How can a small protein hold on to a surface built mostly from beta strands? This site, on a VOC family protein from Bacteroidota, offered exposed backbone, patches of aromatic and methionine side chains, and scattered charges. A binder had to cover the greasy parts while giving any polar group it buried a partner to replace water.

The target sequence: MTSILPFIRVPDVAFAKSWYESIGFKCIGTHEEPGCGLDWAMMCWDEAMFMLYPQLENTVTNANNCGLYFKMDSINGLLENLENKAKIIETVARTEYGRKEITFYDCYDFQVTFSSEPD

The starting binder, 68 residues long: RYRIRSFVFDPELGQGILEVVVEDDDGREFVLRLTLYSPDKGENIFTEDLLETIAASHARFHLERRRQ

Co-folded model of the target and the binder:
């Protein structure tokens, strides 16, 4: 059996944690270094989980060519929640492959798609 | 090298502490204490496989950071 637990590296874990919470994610884990604040948060939406880690010093600037695709039961009402918090890339009522989608950048320009069955 | 020292989940608080012991290349050990929260209702969602995955990821991250 194989499983996956994705992570992204962000400049400020606490800020990213709060930002994801503001759009509907829940935090299910944290780690702090004394005097340094959060250096890990684990976020979930239903069964879907991913982790936030800090950027390492001397790493290449994040030109993110990857993203997270969330298949959900419904995304109705989520666009209104996102419009004043995220940079919306695209909204599609029905793609050619049969999905309703919202694609946006998170608070650190990481690409995220929420998708559901079309209406 | 790493091992889970303990995980104790408190259903009244809906959270638990995962303690992970990590051994560096010099044979010295350090301990990570991660706080895990139930997303809803205080149910313990943290299976053994999930805890091992979290522990492995943290061992890798903290060893990598200490080597820099």
């Amino acid at each position: 059996m194989t499983s996956i637990l994705p992570f992204i590296r962000v400049p400020d874990v606490a800020f990213a944690k709060s930002w994801y919470e503001s759009i509907g994610f829940k935090c299910i884990g944290t780690h702090e270094e004394p005097g340094c604040g959060l250096d890990w948060a684990m976020m979930c939406w239903d069964e879907a989980m991913f982790m936030l880690y800090p950027q390492l010093e001397n790493t290449v600037t994040n030109a993110n060519n990857c993203g997270l695709y969330f298949k959900m039961d419904s995304i109705n009402g989520l666009l209104e929640n996102l419009e004043n918090k995220a940079k919306i890339i695209e909204t599609v009522a029905r793609t050619e492959y049969g999905r309703k989608e919202i694609t946006f950048y998170d608070c650190y320009d990481f690409q995220v798609t929420f998708s559901s069955e079309p209406d | 090298r790493y091992r889970i020292r303990s995980f104790v989940f408190d259903p009244e608080l809906g959270q638990g502490i995962l303690e992970v012991v990590v051994e560096d290349d010099d044979g010295r050990e350090f301990v990570l204490r991660l706080t895990l929260y139930s997303p809803d209702k205080g149910e313990n969602i943290f299976t053994e496989d999930l805890l091992e995955t979290i522990a492995a990821s943290h061992a890798r991250f903290h060893l990598e950071r200490r080597r820099q």

Every structure and binding outcome here was computed, and none was measured in the laboratory.

At the start, the binder's fourth strand paired with the target's backbone at Ile28 and Thr30. Its helix lay across the target's Trp40, Met42 and Tyr53, and its Glu64 and Arg65 formed salt bridges. Each trial edited the running best and was compared with it.

## Trial 1: Leu34

Proline in place of Leu34, in a binder loop, was predicted to boost binding. Both residues rested against the target's His31 and Trp40, and the binder's Ser57 gained a backbone hydrogen bond to the target's Tyr53. Proline restricts the backbone, so it may have steadied the approach to the pairing strand. This became the running best.

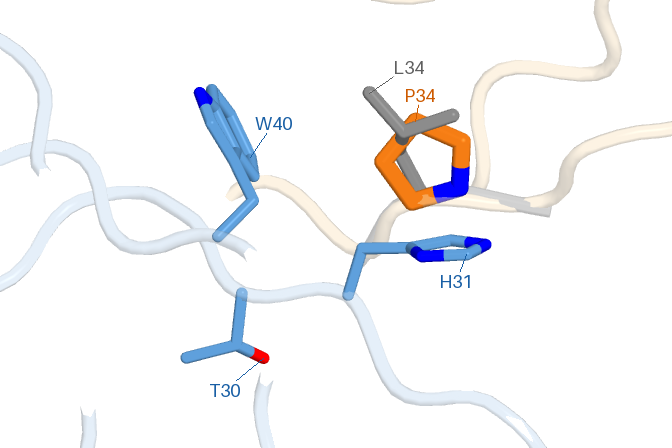
Proline in place of Leu34 near the target's His31 and Trp40, with old side chain gray, new orange and target residues blue. Each close-up shows one of several predicted models, with close polar atoms joined by dashes; only those that persist from model to model count as bonds in the text.

## Trial 2: Asp40 and Arg65

With glutamine in place of Asp40 and glutamate in place of Arg65, the design was expected to be a weaker binder. Loop position 40 only grazed the target's Lys26 either way. Arg65, on the helix, had formed salt bridges with the target's Glu33 and Asp39, whereas glutamate brought negative charge close to Asp39. That repulsion was the likelier cause, and the pair was dropped.

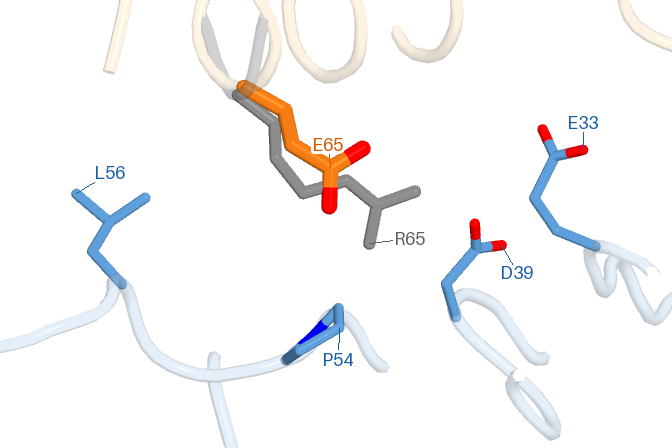
Glutamate in place of Arg65, with the target's Glu33 and Asp39.

## Trial 3: Leu32 and Arg33

Lysine in place of Leu32 and glutamate in place of Arg33 were predicted to be tolerated. The old residues, at the end of the third strand and in the adjoining loop, had only brushed the target's His31, as the glutamate now did. The lysine formed a salt bridge with the target's Glu33, but exposed ion pairs compete with water and often add little. The running best stood.

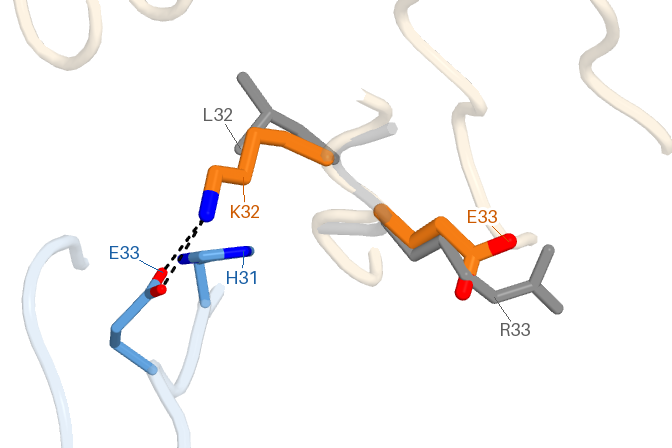
Lysine and glutamate in place of Leu32 and Arg33, with the target's His31 and Glu33.

## Trial 4: Phe46 and Phe61

Asparagine in place of Phe46, with valine in place of Phe61, was predicted to diminish binding greatly. In its loop, Phe46 had covered the target's Ile28, a contact the small polar asparagine lost. On the helix, Phe61 had reached the target's Tyr53, Pro54 and Leu56, and valine kept only Tyr53. Both edits gave up nonpolar contact, so this trial could not divide the blame. Neither was kept.

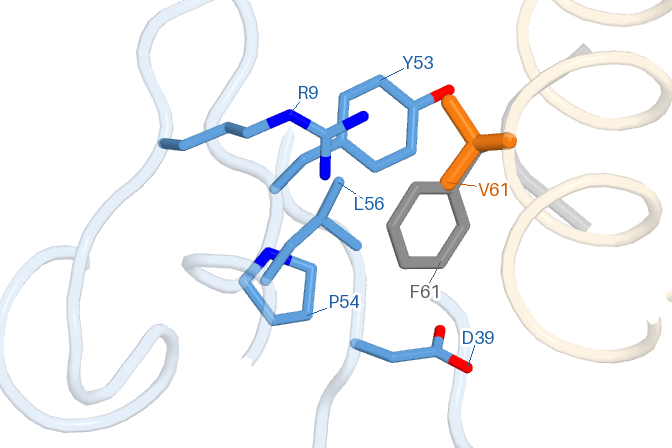
Valine in place of Phe61, with the target's Tyr53, Pro54 and Leu56.

## Trial 5: Tyr37 and Glu64

The modelled interface deteriorated with arginine in place of Tyr37 and aspartate in place of Glu64. Arginine preserved the strand's backbone pairing with the target's Ile28, but lost the tyrosine's side-chain contacts from Ile28 to Thr30. Aspartate, a carbon shorter than glutamate, gave up the helix's salt bridge to the target's Arg9 and its contact with Leu56. Either loss could have mattered, and both edits were discarded.

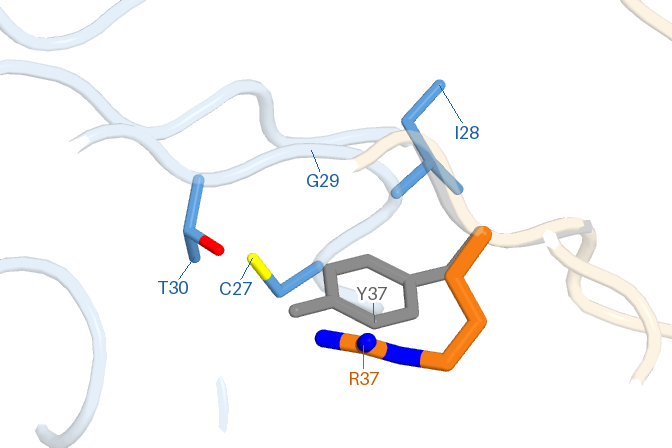
Arginine in place of Tyr37, with the target's Ile28, Gly29 and Thr30.

## Trial 6: His58

Asparagine in place of His58, on the helix, left predicted binding about the same. It retained contact with the target's Trp40 and a backbone hydrogen bond to Tyr53, but let go of His31, which the binder's Leu32 now met. The histidine ring seemed dispensable, though the edit was not adopted.

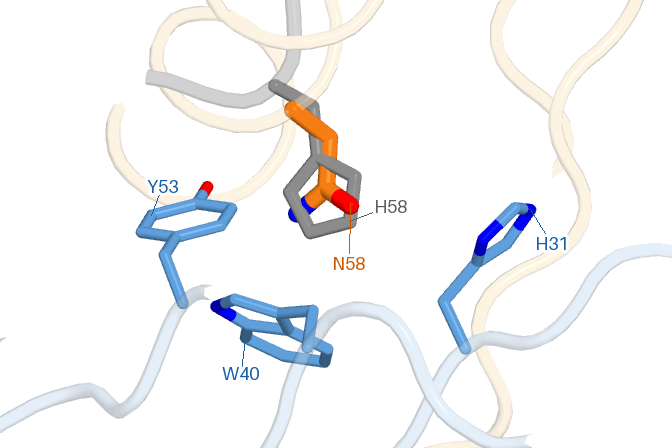
Asparagine in place of His58, with the target's His31, Trp40 and Tyr53.

## Trial 7: Ser57 and His62

Two helix edits, glutamine in place of Ser57 and tyrosine in place of His62, were predicted to be severely damaging. Glutamine still touched the target's Met51 but lost serine's hydrogen bonding to Tyr53. Tyrosine lost the histidine's faint contacts with the target's His31, Glu33 and Asp39. Position 57 may have had room only for a small side chain, though it was not tested alone. The pair was rejected.

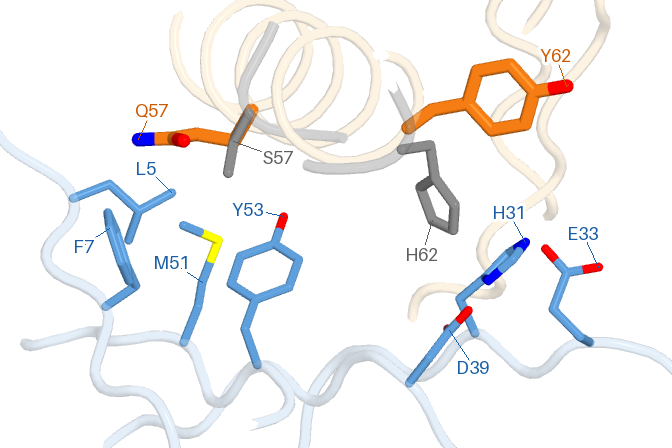
Glutamine and tyrosine in place of Ser57 and His62, with the target's His31, Met51 and Tyr53.

## Trial 8: Pro39

With glutamate in place of Pro39, the design was predicted to bind more weakly. This loop proline had rested on the target's Ile28, while glutamate merely skimmed Lys26 and formed no salt bridge. A rigid nonpolar ring apparently suited this spot better than a flexible acid, and proline stayed.

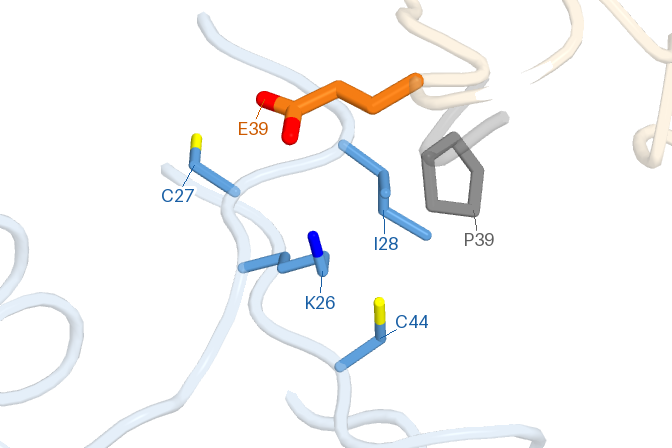
Glutamate in place of Pro39, with the target's Lys26 and Ile28.

## Trial 9: Leu36 and Tyr37

Phenylalanine in place of Leu36 and methionine in place of Tyr37, both on the pairing strand, were predicted to be tolerated. Phenylalanine met the target's Trp40 as leucine had. Methionine kept the backbone pairing but lost tyrosine's side-chain contacts, while the binder's Thr35 gained a hydrogen bond to the target's Thr30. Tyrosine thus looked replaceable in this setting, which cast suspicion on the aspartate in trial 5. The running best was unchanged.

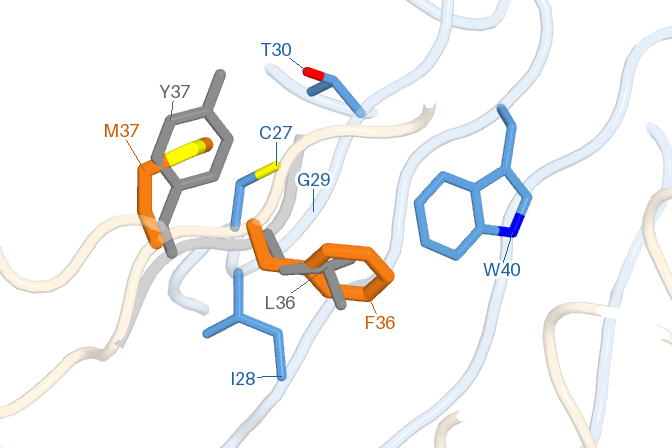
Phenylalanine and methionine in place of Leu36 and Tyr37, with the target's Ile28, Thr30 and Trp40.

## Trial 10: Arg1 and Tyr2

Methionine in place of Arg1 and histidine in place of Tyr2 were predicted to be advantageous. Neither position, on the first strand, had lasting contact with the target before or after. Elsewhere, the binder's Pro39 gained a backbone hydrogen bond to the target's Lys26, and its Arg65 lost some packing. The contacts did not explain the gain. Both edits were carried forward.

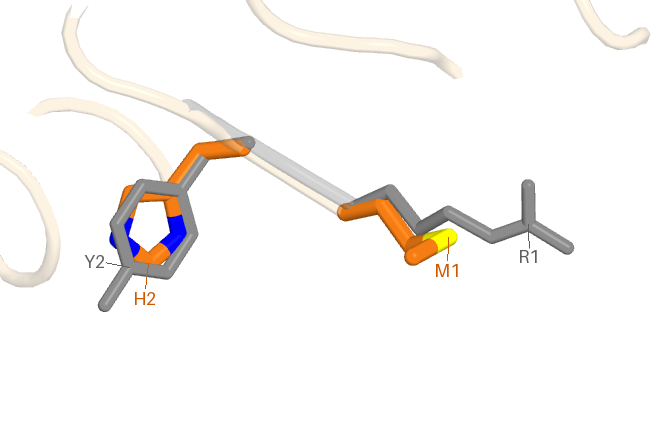
Methionine and histidine in place of Arg1 and Tyr2, with no target residue near enough to draw.

## Trial 11: Leu50 and Arg60

Phenylalanine in place of Leu50, with histidine in place of Arg60, was predicted to diminish binding. On the helix, phenylalanine touched the target's Met42 and Met49 as leucine had, and histidine lost arginine's light contact with Phe7. The binder's Phe46 also left the target's Ile28, suggesting that the larger ring at 50 may have crowded its surroundings. Neither edit was retained.

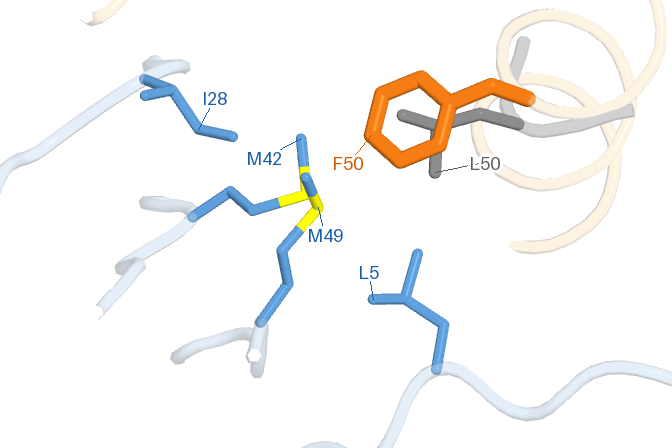
Phenylalanine in place of Leu50, with the target's Ile28, Met42 and Met49.

## Trial 12: His58 and Phe61

With asparagine in place of His58 and valine in place of Phe61, the modelled interface improved. Asparagine kept the target's Trp40 but gave up His31 and the hydrogen bond to Tyr53. Valine retained the target's Tyr53 and Pro54 and added Asp39. The binder's Ser57 now nestled against the target's Tyr53, and its Arg60 against Phe7, so smaller side chains may have let the helix settle. The pair entered the running best. Valine's showing here also made the loss of Phe46 the likelier culprit in trial 4.

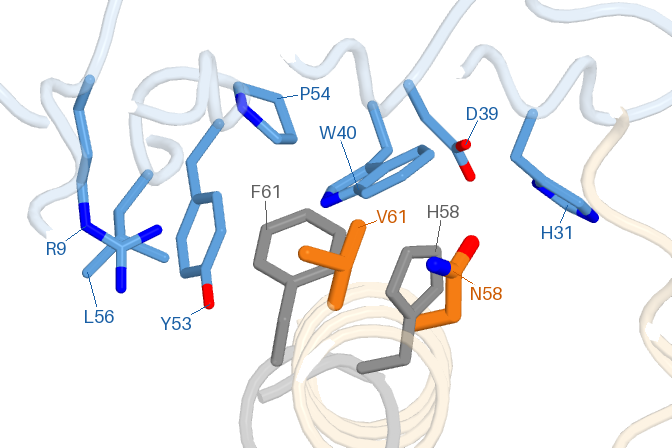
Asparagine and valine in place of His58 and Phe61, with the target's Asp39, Trp40, Tyr53 and Pro54.

## Trial 13: Phe46 and Glu64

Arginine in place of Phe46 and valine in place of Glu64 gave what was expected to be a far weaker binder. No reliable bound structure emerged, so the new contacts were unknown. The edits removed the ring covering the target's Ile28 and the acid paired with its Arg9, and either could have been costly. Both were abandoned.

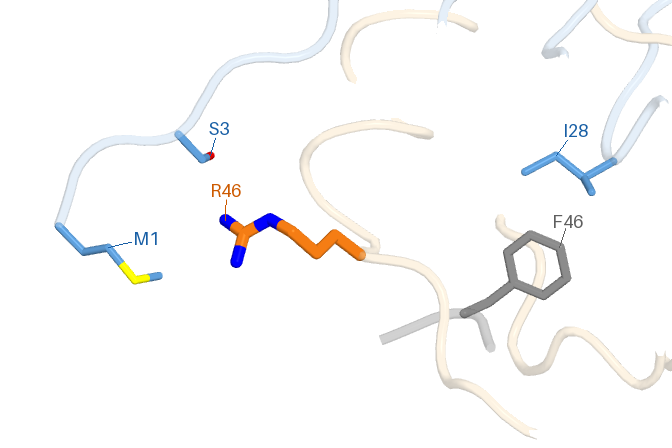
Arginine in place of Phe46, laid onto the earlier design's pose, with the target's Met1, Ser3 and Ile28.

## Trial 14: Thr53 and Glu64

Leucine in place of Thr53 and tyrosine in place of Glu64, both on the helix, were predicted to diminish binding sharply. Again the binder could not be placed with confidence. Thr53 had touched the target's Leu5, and tyrosine could not supply a negative charge for its Arg9. Repeated setbacks implicated Glu64, although it never changed alone. The running best remained.

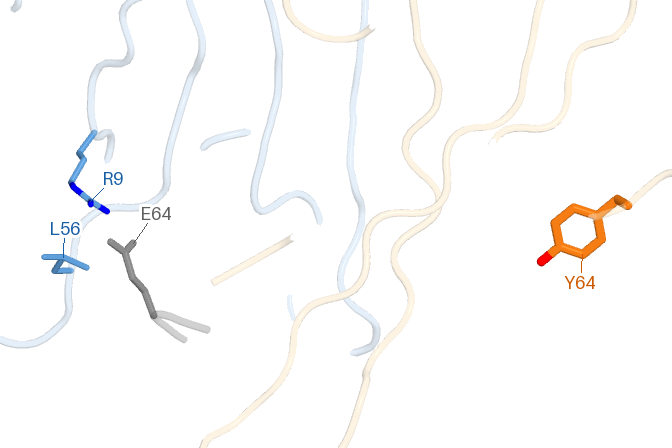
Tyrosine in place of Glu64, laid onto the earlier design's pose, with the target's Arg9 and Leu56.

## Trial 15: Pro34

Alanine in place of Pro34 was predicted to be damaging. The loop residue's contact shifted from the target's His31 to Trp40, and the binder's Arg60 came away from the target's Phe7 and Tyr53. Proline had now outdone both a larger and a smaller side chain, pointing to backbone rigidity more than size, and it was kept.

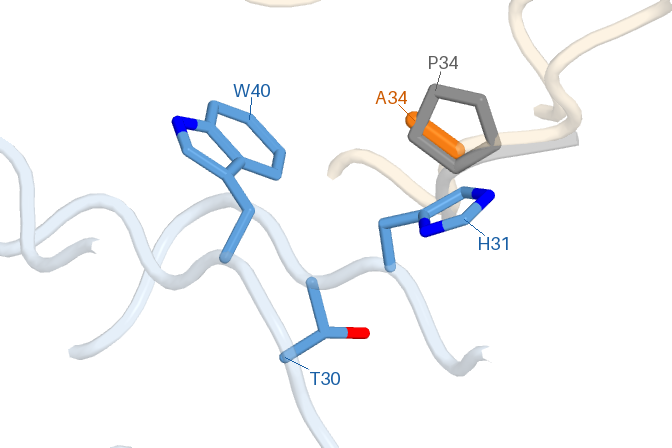
Alanine in place of Pro34, with the target's His31 and Trp40.

## Trial 16: Leu50

With alanine in place of Leu50, the design was predicted to bind much more weakly. Leucine had reached from the helix to the target's Met42 and Met49, and alanine's methyl group reached neither, probably leaving a hollow over this greasy patch. A new salt bridge from the binder's Asp40 to the target's Lys26 did not compensate. Leucine stayed.

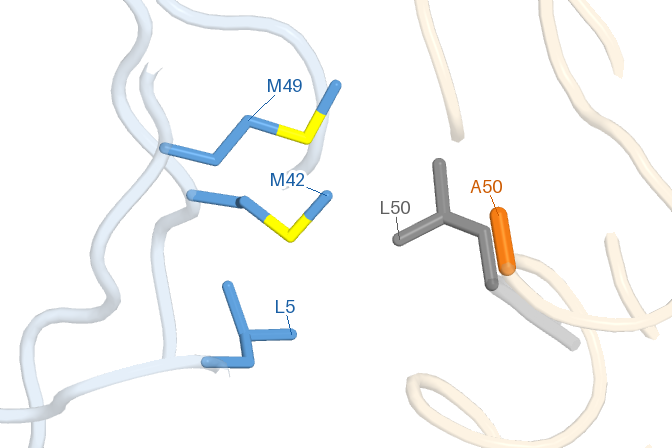
Alanine in place of Leu50, with the target's Met42 and Met49.

## Trial 17: Arg60

The modelled interface deteriorated with glutamate in place of Arg60. Arginine had sat near the target's Arg9, so charge alone would have favored the swap. Yet it had also lain against the target's Phe7 and Tyr53, and glutamate found no stable partner. Arginine's long chain and flat cationic tip suit aromatic rings, which probably outweighed the repulsion. The edit was dropped.

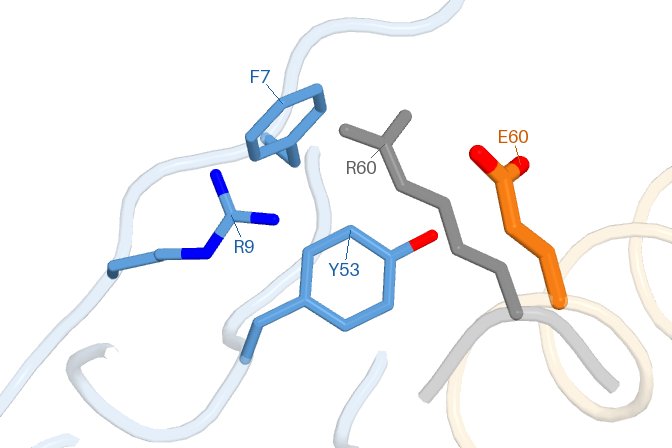
Glutamate in place of Arg60, with the target's Phe7, Arg9 and Tyr53.

## Trial 18: Pro39 and Ile54

Glutamate in place of Pro39, with phenylalanine in place of Ile54, was expected to make a weaker binder. Glutamate leaned on the target's Lys26 but lost proline's backbone hydrogen bond there and its contact with Ile28. On the helix, phenylalanine met the target's Trp40 and Met42, as isoleucine had. The glutamate alone had been a setback in trial 8, so phenylalanine's effect was unclear. Neither was adopted.

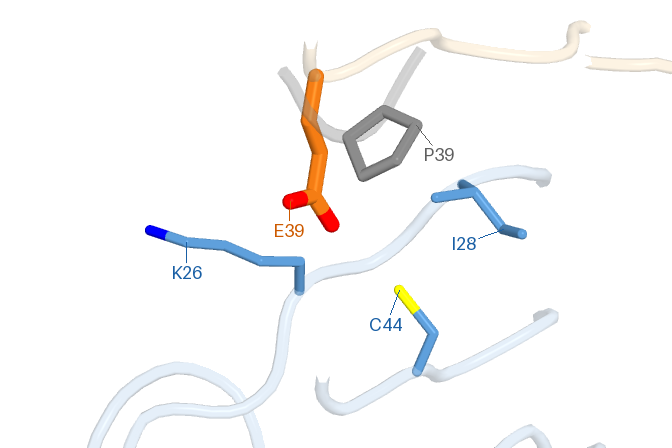
Glutamate in place of Pro39, with the target's Lys26 and Ile28.

## Trial 19: Leu50 and Asn58

Alanine in place of Leu50 and phenylalanine in place of Asn58 were predicted to be heavily damaging. Alanine again lost the target's Met42 and Met49. Phenylalanine kept asparagine's contact with the target's Trp40 and added His31, but evidently could not make up for the uncovered methionines. Both edits were set aside.

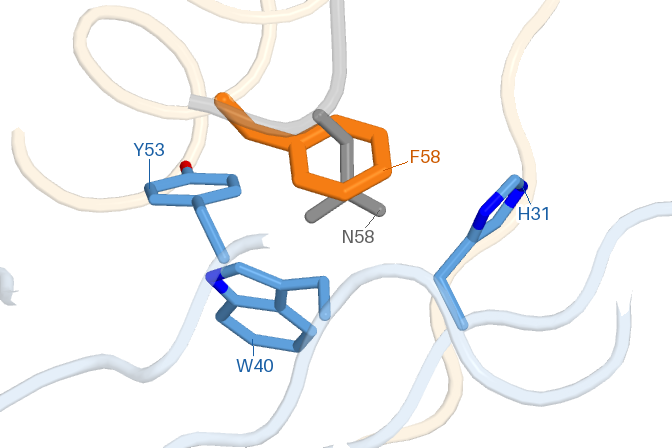
Phenylalanine in place of Asn58, with the target's His31, Trp40 and Tyr53.

The best design overall came from trial 12: MHRIRSFVFDPELGQGILEVVVEDDDGREFVLRPTLYSPDKGENIFTEDLLETIAASNARVHLERRRQ

It carried Met1, His2, Pro34, Asn58 and Val61. Its interface was modelled with confidence, and it was predicted to bind far more tightly than the starting design.

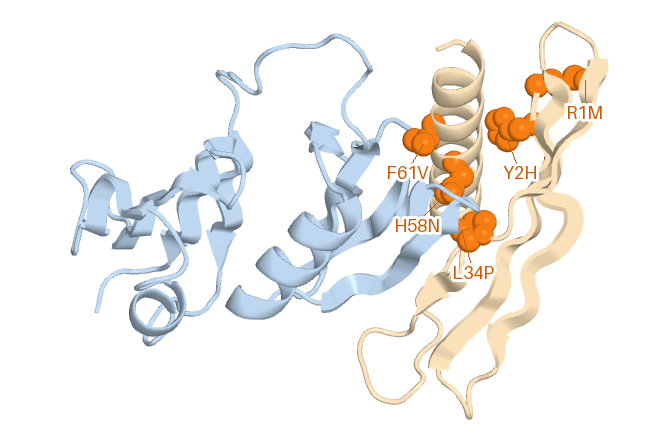
The final complex, target pale blue and binder pale orange, with side chains that differ from the start as orange spheres.

So what did this target want? The predictions favored a strand paired through binder positions 35 and 37 to the target's Thr30 and Ile28, flanked by prolines at 34 and 39. They favored nonpolar cover, most clearly from the binder's Leu50 on the target's Met42 and Met49, and probably from Phe46 on Ile28. Positions 36 and 54 kept hydrophobic side chains against the target's Trp40.

Further along the helix, the predictions favored compact residues at 57, 58 and 61, and arginine at 60 against the target's aromatic rings. They also favored the binder's Glu64 facing the target's Arg9 and its Arg65 facing Asp39, though the evidence for 46, 57, 64 and 65 came only from paired edits. The changes to avoid, by these predictions, were shrinking Leu50, replacing either proline, disturbing those charge pairs, and trading good packing for the mere prospect of a salt bridge.